Design review of a minibinder against a DNA binding HTH domain-containing protein

The target is a DNA binding HTH domain-containing protein from the Terrabacteria group.

Target sequence: MTTMQITDGMLTWLGPAAGEMTPEQIEMFAEQWQRVDERYPDPDEQPERHAALSAVVQYLLGETSAEDANRALIDARLREREAYVVAETIAVMMVRHGYPKAGAARAVGIDRMSLLKALGER

Starting binder sequence: MSLEELIEKVVELAKQGKKNPKEFEKLVQELVKRAQKEADAKKRDKILNAVLDRLDRKGTRRFWRQFFKAREKLIEEEAKKRRKKRKQ

Predicted structure:
């Protein structure tokens, strides 16, 4: 049987939000803390762990919803697609202005093959 | 200093690389303390996003590294205070 106990560190992480949570909600947060640590174990994944735990608190306290999360995810995917198109277009313009293709791709953060395809060369 | 001024300086120092590491550490510690006082997780994230939205990839990595270091320190300090209170 896995019994998750709230720690002083978890309570400090929650801050004043702990005072607005029921004991059941605090227990759910502690369980999610363990799941999130196991899911994102790499030191470089701390932003993911933070985002996940913040979402848990927001959900438990009614600060967010599935609809809000879905809208945010769809918006982020659209913005990423548009940003990629912009970056690709800038790299094309850099090449037309005399920059080497590899340097142009590196400068905007796209791979060279994507740039070659945009230039009609592959 | 005001929260807005604190955010501005943290962004500035995160962009400067390793030029002022002690000042950067100090200001990020203060930012963490102010964010940790927010009961509303959405408002706490707004404070963080006000910094992140103004940083490039390198500045973002420097900020997150320092932020999590500062938060671990704060959590350890507050945990010690909670233990002392329970003994009183």
């Amino acid at each position: 049987m896995t019994t998750m106990q709230i720690t002083d560190g978890m309570l400090t992480w929650l801050g004043p939000a702990a005072g607005e949570m029921t004991p059941e909600q605090i227990e759910m947060f502690a369980e999610q803390w363990q799941r999130v640590d196991e899911r994102y174990p790499d030191p470089d994944e701390q932003p993911e762990r933070h985002a996940a735990l913040s979402a848990v608190v927001q959900y438990l306290l009614g600060e967010t919803s599935a609809e809000d999360a879905n809208r945010a995810l769809i918006d982020a995917r659209l913005r990423e697609r548009e940003a990629y198109v912009v970056a690709e277009t800038i790299a094309v313009m850099m090449v037309r202005h005399g920059y080497p293709k590899a340097g142009a791709a590196r400068a905007v953060g796209i791979d060279r093959m994507s740039l070659l395809k945009a230039l009609g060369e592959r | 200093m005001s929260l807005e001024e604190l955010i501005e300086k943290v962004v500035e120092l995160a962009k400067q690389g390793k030029k002022n590491p002690k000042e950067f550490e100090k200001l990020v510690q203060e930012l963490v303390k102010r964010a940790q006082k927010e009961a509303d997780a959405k408002k706490r994230d707004k404070i963080l996003n006000a910094v992140l939205d103004r940083l490039d990839r390198k500045g973002t990595r420097r900020f997150w590294r320092q932020f999590f270091k500062a938060r671990e320190k704060l959590i350890e300090e507050e945990a010690k205070k909670r233990r002392k209170k329970r003994k009183q």

All structures and outcomes described here are computed predictions, and none has been checked by experiment.

The first variant changes A to I at position 39, in the loop before the binder's third helix, and scores far below the starting design. A39 rests against the target's P16, whereas the isoleucine variant cannot be placed on the target with confidence. A larger, branched side chain may not fit this turn, and alanine stays.

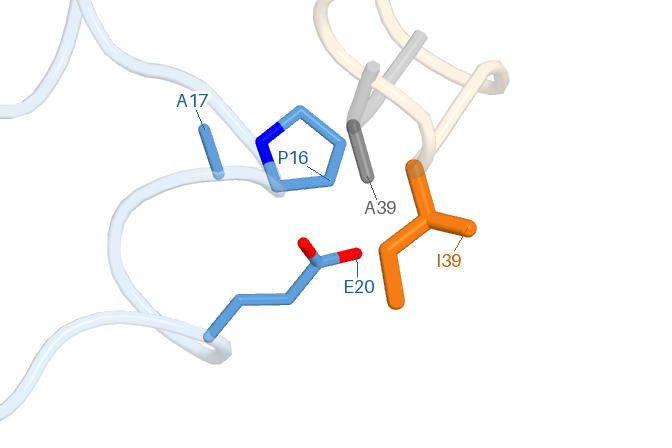
A to I at position 39 near target P16, A17 and E20, with the old side chain gray, the new one orange and target residues blue. Only one of the repeated predictions is pictured each time, with dashes for its possible hydrogen bonds; the discussion ignores those that don't recur across predictions.

The next variant combines E to W at position 38, D to H at position 45 and F to N at position 68. The predicted effect is strongly negative. In the starting binder, E38 only grazes target P16, D45 hydrogen bonds to target H50, S54 and Q58, and F68 lies against target Q46, P47 and H50. No reliable complex emerges, and with both a polar and an aromatic contact altered, the cause cannot be narrowed to one mutation.

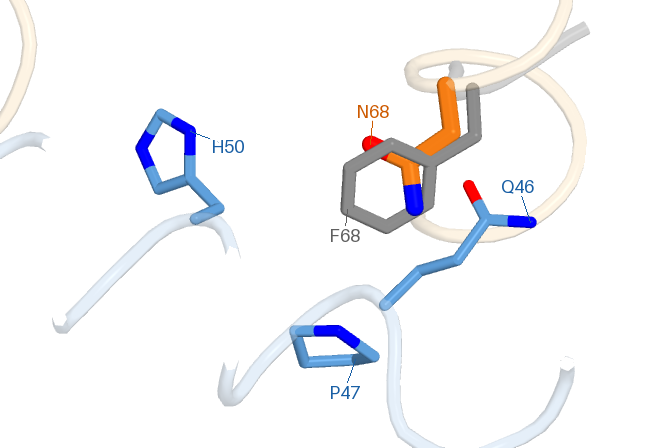
F to N at position 68, overlaid on the earlier pose, with target Q46, P47 and H50.

With R to Y at position 71, in the binder's fourth helix, predicted affinity is much lower. The arginine leans on target W13 and hydrogen bonds to target H50. Tyrosine may be too rigid to follow the same path in this design, but it yields no dependable bound structure in which to check that.

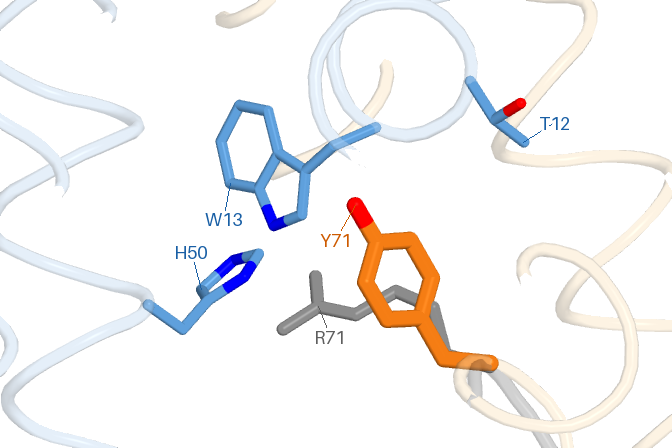
R to Y at position 71, overlaid on the earlier pose, with target T12, W13 and H50.

Changing R to I at position 44, in the third helix, is expected to reduce affinity sharply. R44 donates a hydrogen bond to the backbone of target W13. An isoleucine side chain has no donor, which may be why the binder's placement becomes uncertain. The starting design remains the best design so far.

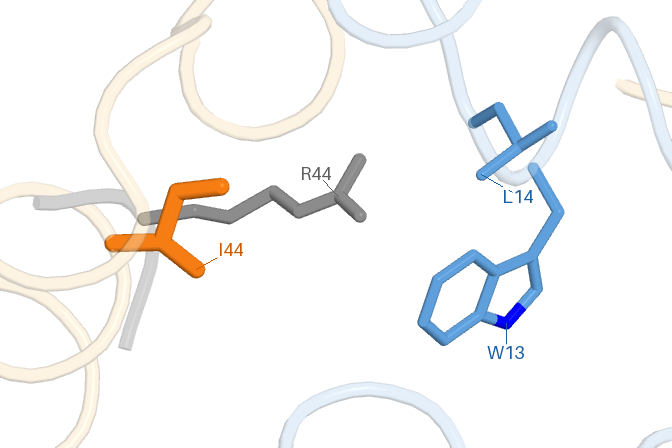
R to I at position 44, overlaid on the earlier pose, with target W13 and L14.

A to F at position 41, at the start of the third helix, scores far above the starting design. The alanine side chain reaches only target V57, while the ring contacts target W13, A17, S54, V57 and Q58. The backbone hydrogen bond to target E63 persists, and binder R44 gains one to the backbone of target L14. Phenylalanine appears to fill a largely hydrophobic pocket that alanine leaves empty. F41 is carried forward.

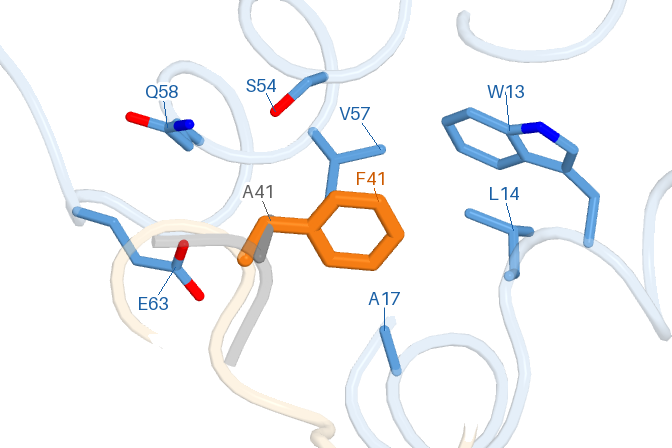
A to F at position 41 among target W13, L14, A17, S54, V57, Q58 and E63.

A variant with D to S at position 45, F to N at position 68 and I to L at position 75 scores far below the best design so far. It shortens the side chain bonded to target H50, S54 and Q58, removes the ring beside target P47, and reshapes the residue lying on target G9, T12 and W13. Any of these could explain why no convincing complex forms, and none is kept.

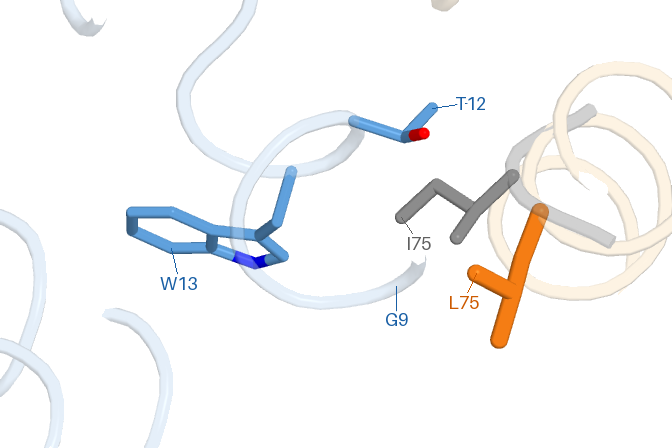
I to L at position 75, overlaid on the earlier pose, with target G9, T12 and W13.

In the binder's loop, D to S at position 40 is predicted to be helpful. The aspartate holds a negative charge close to the target's E63, and serine replaces it with a neutral hydroxyl that hydrogen bonds to that glutamate. Relief of repulsion, the new bond or both probably account for the gain. S40 joins F41 in the best design so far.

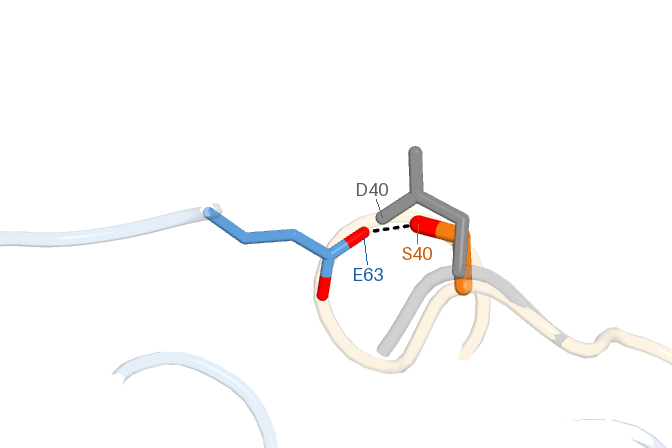
D to S at position 40 beside target E63.

For R to Y at position 44, the predicted effect is large and negative. R44 now hydrogen bonds to the backbone of target W13 and L14, and with tyrosine the binder has no well-defined place on the target. Together with the isoleucine result, this suggests that the site needs arginine's flexible reach and its donor-rich tip.

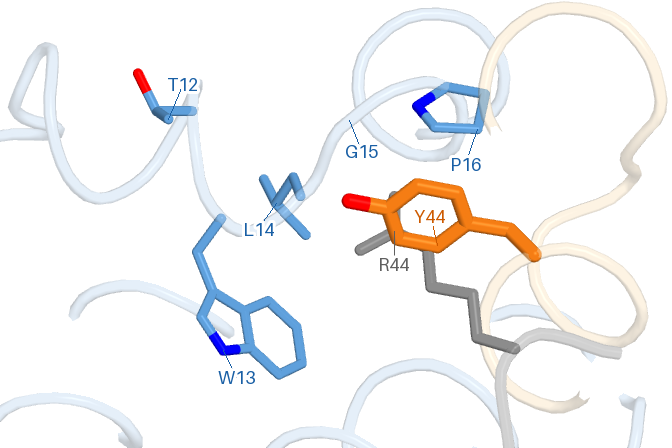
R to Y at position 44 with target T12, W13, L14, G15 and P16.

L to Y at position 74, in the fourth helix, leaves predicted affinity about the same. The leucine has no consistent contact with the target, and tyrosine only brushes target T12. The position seems too peripheral for extra bulk to matter, and L74 is retained.

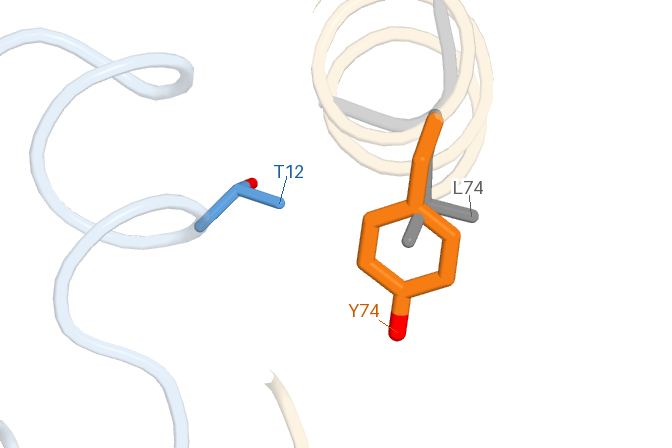
L to Y at position 74 near target T12.

Together, F to L at position 41, R to Y at position 44 and R to N at position 86 are predicted to be very harmful. They take away the ring in the pocket, the arginine bonded to the backbone of target W13 and L14, and the charge paired with target D8. The resulting complex is unreliable. Tyrosine at position 44 causes a large drop by itself, so this variant says little about the other two mutations.

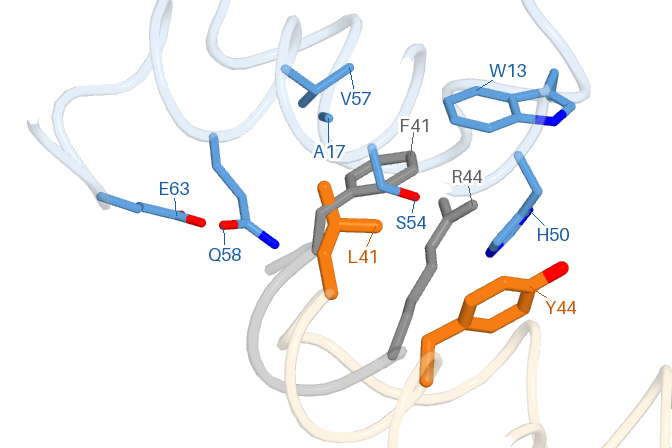
F to L at position 41 and R to Y at position 44, with target W13, A17, H50, S54, V57, Q58 and E63.

R to H at position 83, toward the end of the fourth helix, scores level with the best design so far. Either side chain makes only glancing contact with target D8, so there is apparently little to gain or lose. The mutation is not adopted.

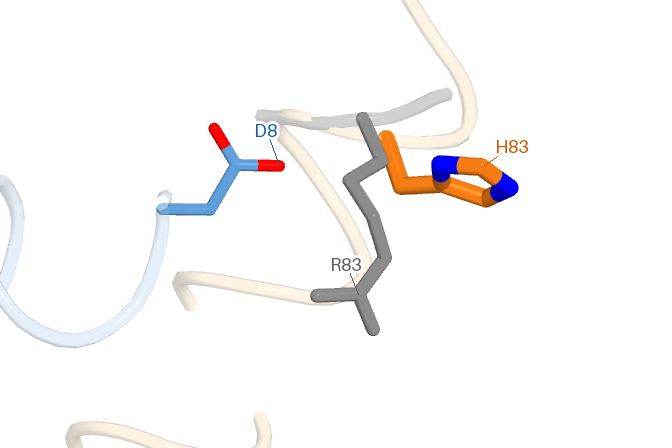
R to H at position 83 near target D8.

After D to P at position 45, predicted affinity is far lower. Proline cannot reproduce the aspartate's hydrogen bonds to target H50, S54 and Q58, and it may also distort the third helix. With no trustworthy bound structure, these two explanations cannot be separated.

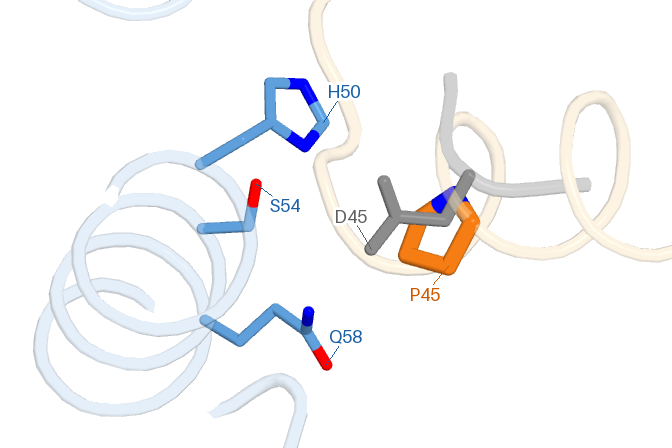
D to P at position 45 with target H50, S54 and Q58.

F to W at position 41 is expected to reduce affinity greatly. The phenylalanine sits among target W13, L14, A17, S54, V57 and Q58, and the tryptophan variant finds no clear way to dock. The larger indole probably fits this pocket poorly, and F41 stays.

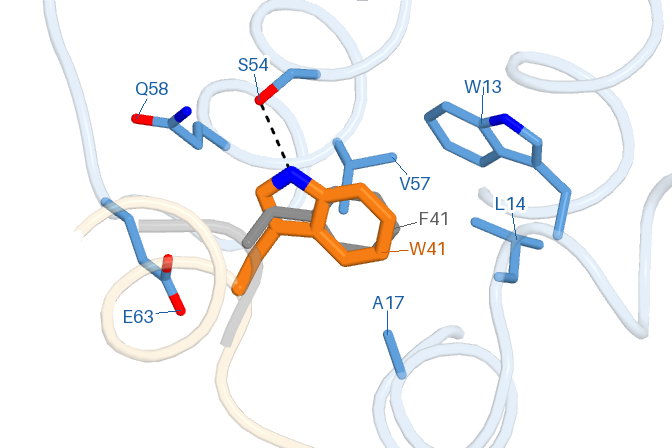
F to W at position 41 among target W13, L14, A17, S54, V57, Q58 and E63.

A variant with S to K at position 40, K to R at position 42 and R to W at position 71 scores above the best design so far. K40 lies against target E63, trading serine's hydrogen bond for a complementary charge. R42, in the third helix, keeps the hydrogen bonds to E63 and adds a salt bridge to target D68. Both suit this acidic patch.

W71 still touches target W13 but lacks the arginine's bond to target H50. Binder D45 and L48 also lose their contacts with H50 while F67 gains one, and binder Q36 loses its bond to the backbone of W13. The improvement cannot be credited to any one mutation, and all three are carried forward. Arginine is evidently dispensable at position 71 here, although the contacts do not explain why tyrosine fares so badly in the starting design.

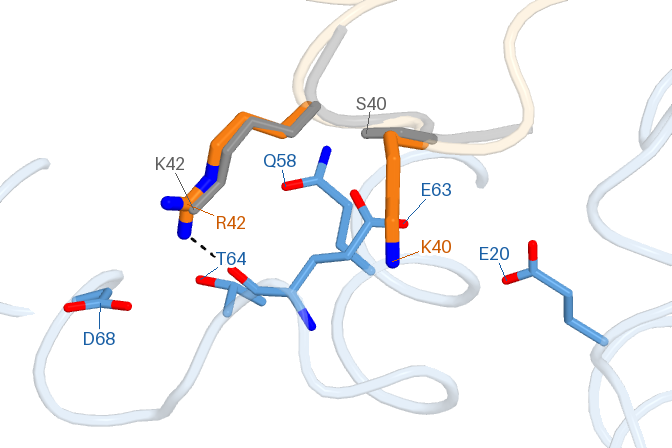
K to R at position 42 and S to K at position 40, with target E20, Q58, E63, T64 and D68.

The combination of K to R at position 37, F to V at position 67 and E to F at position 78 is predicted to be harmful. Position 37, in the second helix, skims target P16 with either residue. In the fourth helix, V67 no longer holds a contact with target H50, and F78 meets target D8 where the glutamate meets T12. Binder W64 picks up H50, but binder F68 loses both P47 and H50. Poorer aromatic packing is a plausible cause, though no mutation is tested alone, and the variant is set aside.

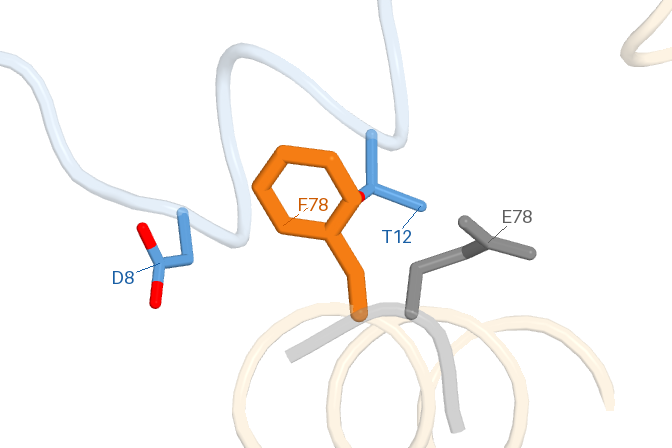
E to F at position 78 with target D8 and T12.

Q to S at position 36, in the second helix, is predicted to be harmless but brings no gain. The glutamine hydrogen bonds to the backbone of target T12, while the shorter serine only just reaches target G15 and P16. That bond seems to contribute little. Q36 remains.

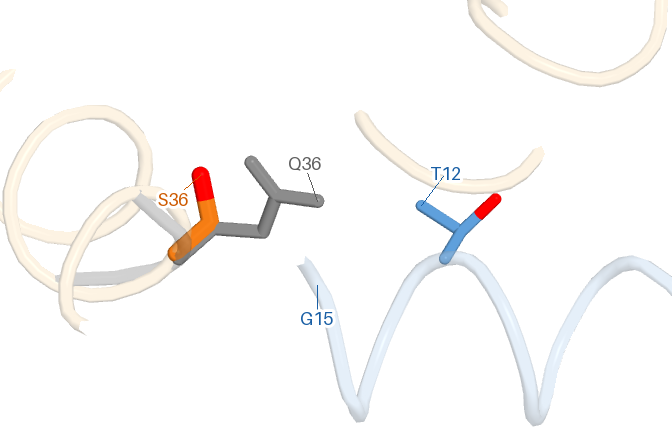
Q to S at position 36 with target T12 and G15.

For R to Q at position 42, the predicted effect is neutral. Glutamine keeps the hydrogen bonds with target E63 and rests against it, but the salt bridge to target D68 disappears, as does the contact of binder I75 with target G9. The salt bridge therefore looks optional and is unlikely to explain the earlier gain by itself. The design keeps R42.

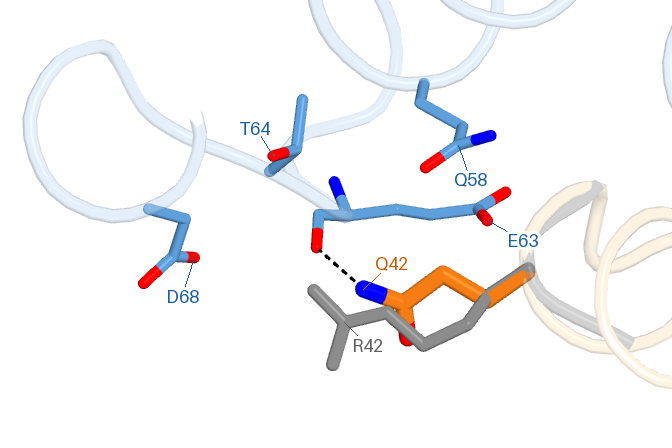
R to Q at position 42 with target Q58, E63, T64 and D68.

R to A at position 82, in the fourth helix, scores about the same as the best design so far. The arginine lies on target D8 and hydrogen bonds to its backbone and to target T12, whereas alanine makes no lasting contact. Binder R42 also loses target D68, and binder I75 loses target G9. These interactions may be too exposed to solvent to add much. R82 is left in place.

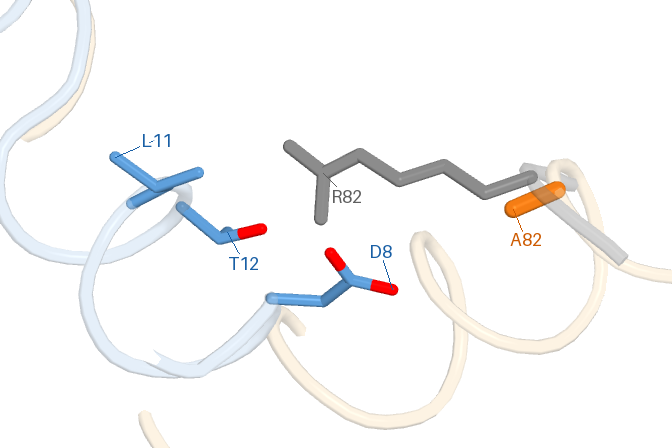
R to A at position 82 with target D8, L11 and T12.

F to W at position 41 is tried again, now alongside K40, R42 and W71, and predicted affinity is much lower. This time the complex is well enough defined to inspect: tryptophan touches the same pocket residues and even adds a hydrogen bond to target S54. However, binder A39 loses target P16, K40 loses target E63, and R42 loses its salt bridge to target D68. The bigger ring may push the neighbouring loop out of position, which would agree with the poor fit inferred earlier.

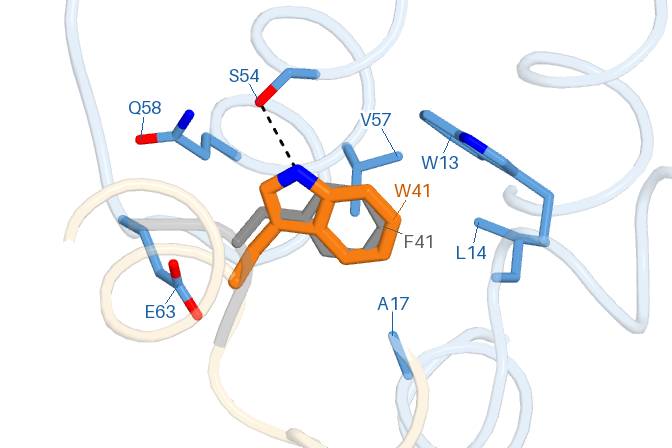
F to W at position 41 with target W13, L14, A17, S54, V57, Q58 and E63.

The best design overall carries D to K at position 40, A to F at position 41, K to R at position 42 and R to W at position 71. It scores far above the starting design, and its interface is predicted with confidence.

Final binder sequence: MSLEELIEKVVELAKQGKKNPKEFEKLVQELVKRAQKEAKFRKRDKILNAVLDRLDRKGTRRFWRQFFKAWEKLIEEEAKKRRKKRKQ

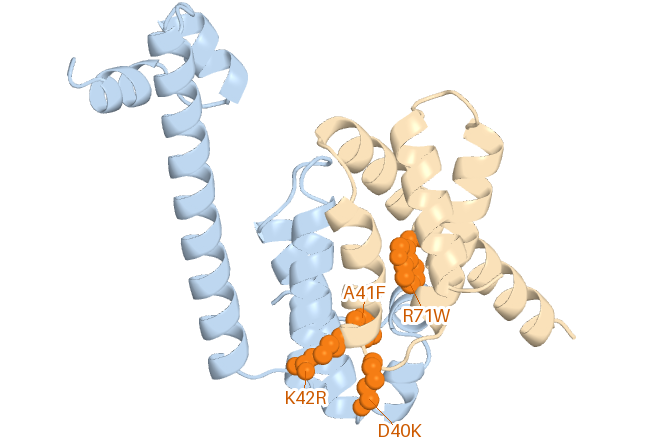
The final complex, with the target pale blue, the binder pale orange and side chains that differ from the start as orange spheres.

The predictions favor a binder anchored by the start of its third helix and the preceding loop. The clearest preference is phenylalanine at position 41, in the pocket lined by target W13, L14, A17, S54, V57 and Q58, where alanine seems too small and tryptophan too large. They also favor a small alanine over isoleucine at position 39, and arginine over isoleucine or tyrosine at position 44, facing the target's backbone. Near target E63, position 40 suits serine or, in the combination tested, lysine, while position 42 accepts a long hydrogen bond donor such as arginine or glutamine. Aspartate is the safest choice at position 45, facing target S54 and Q58, although only proline is tested there in isolation.

Along the fourth helix, the favored design sets aromatic residues at positions 64, 67 and 68 against target Q46, P47 and H50, tryptophan at position 71 against target W13, and isoleucine at position 75 against target G9 and T12. Support for these rests on modelled contacts and combined mutations. Binder positions 36, 74, 82 and 83 tolerate the substitutions tried. The predictions argue most plainly against a negative charge at position 40, excess bulk at position 39 or 41, loss of the arginine at position 44 and proline at position 45.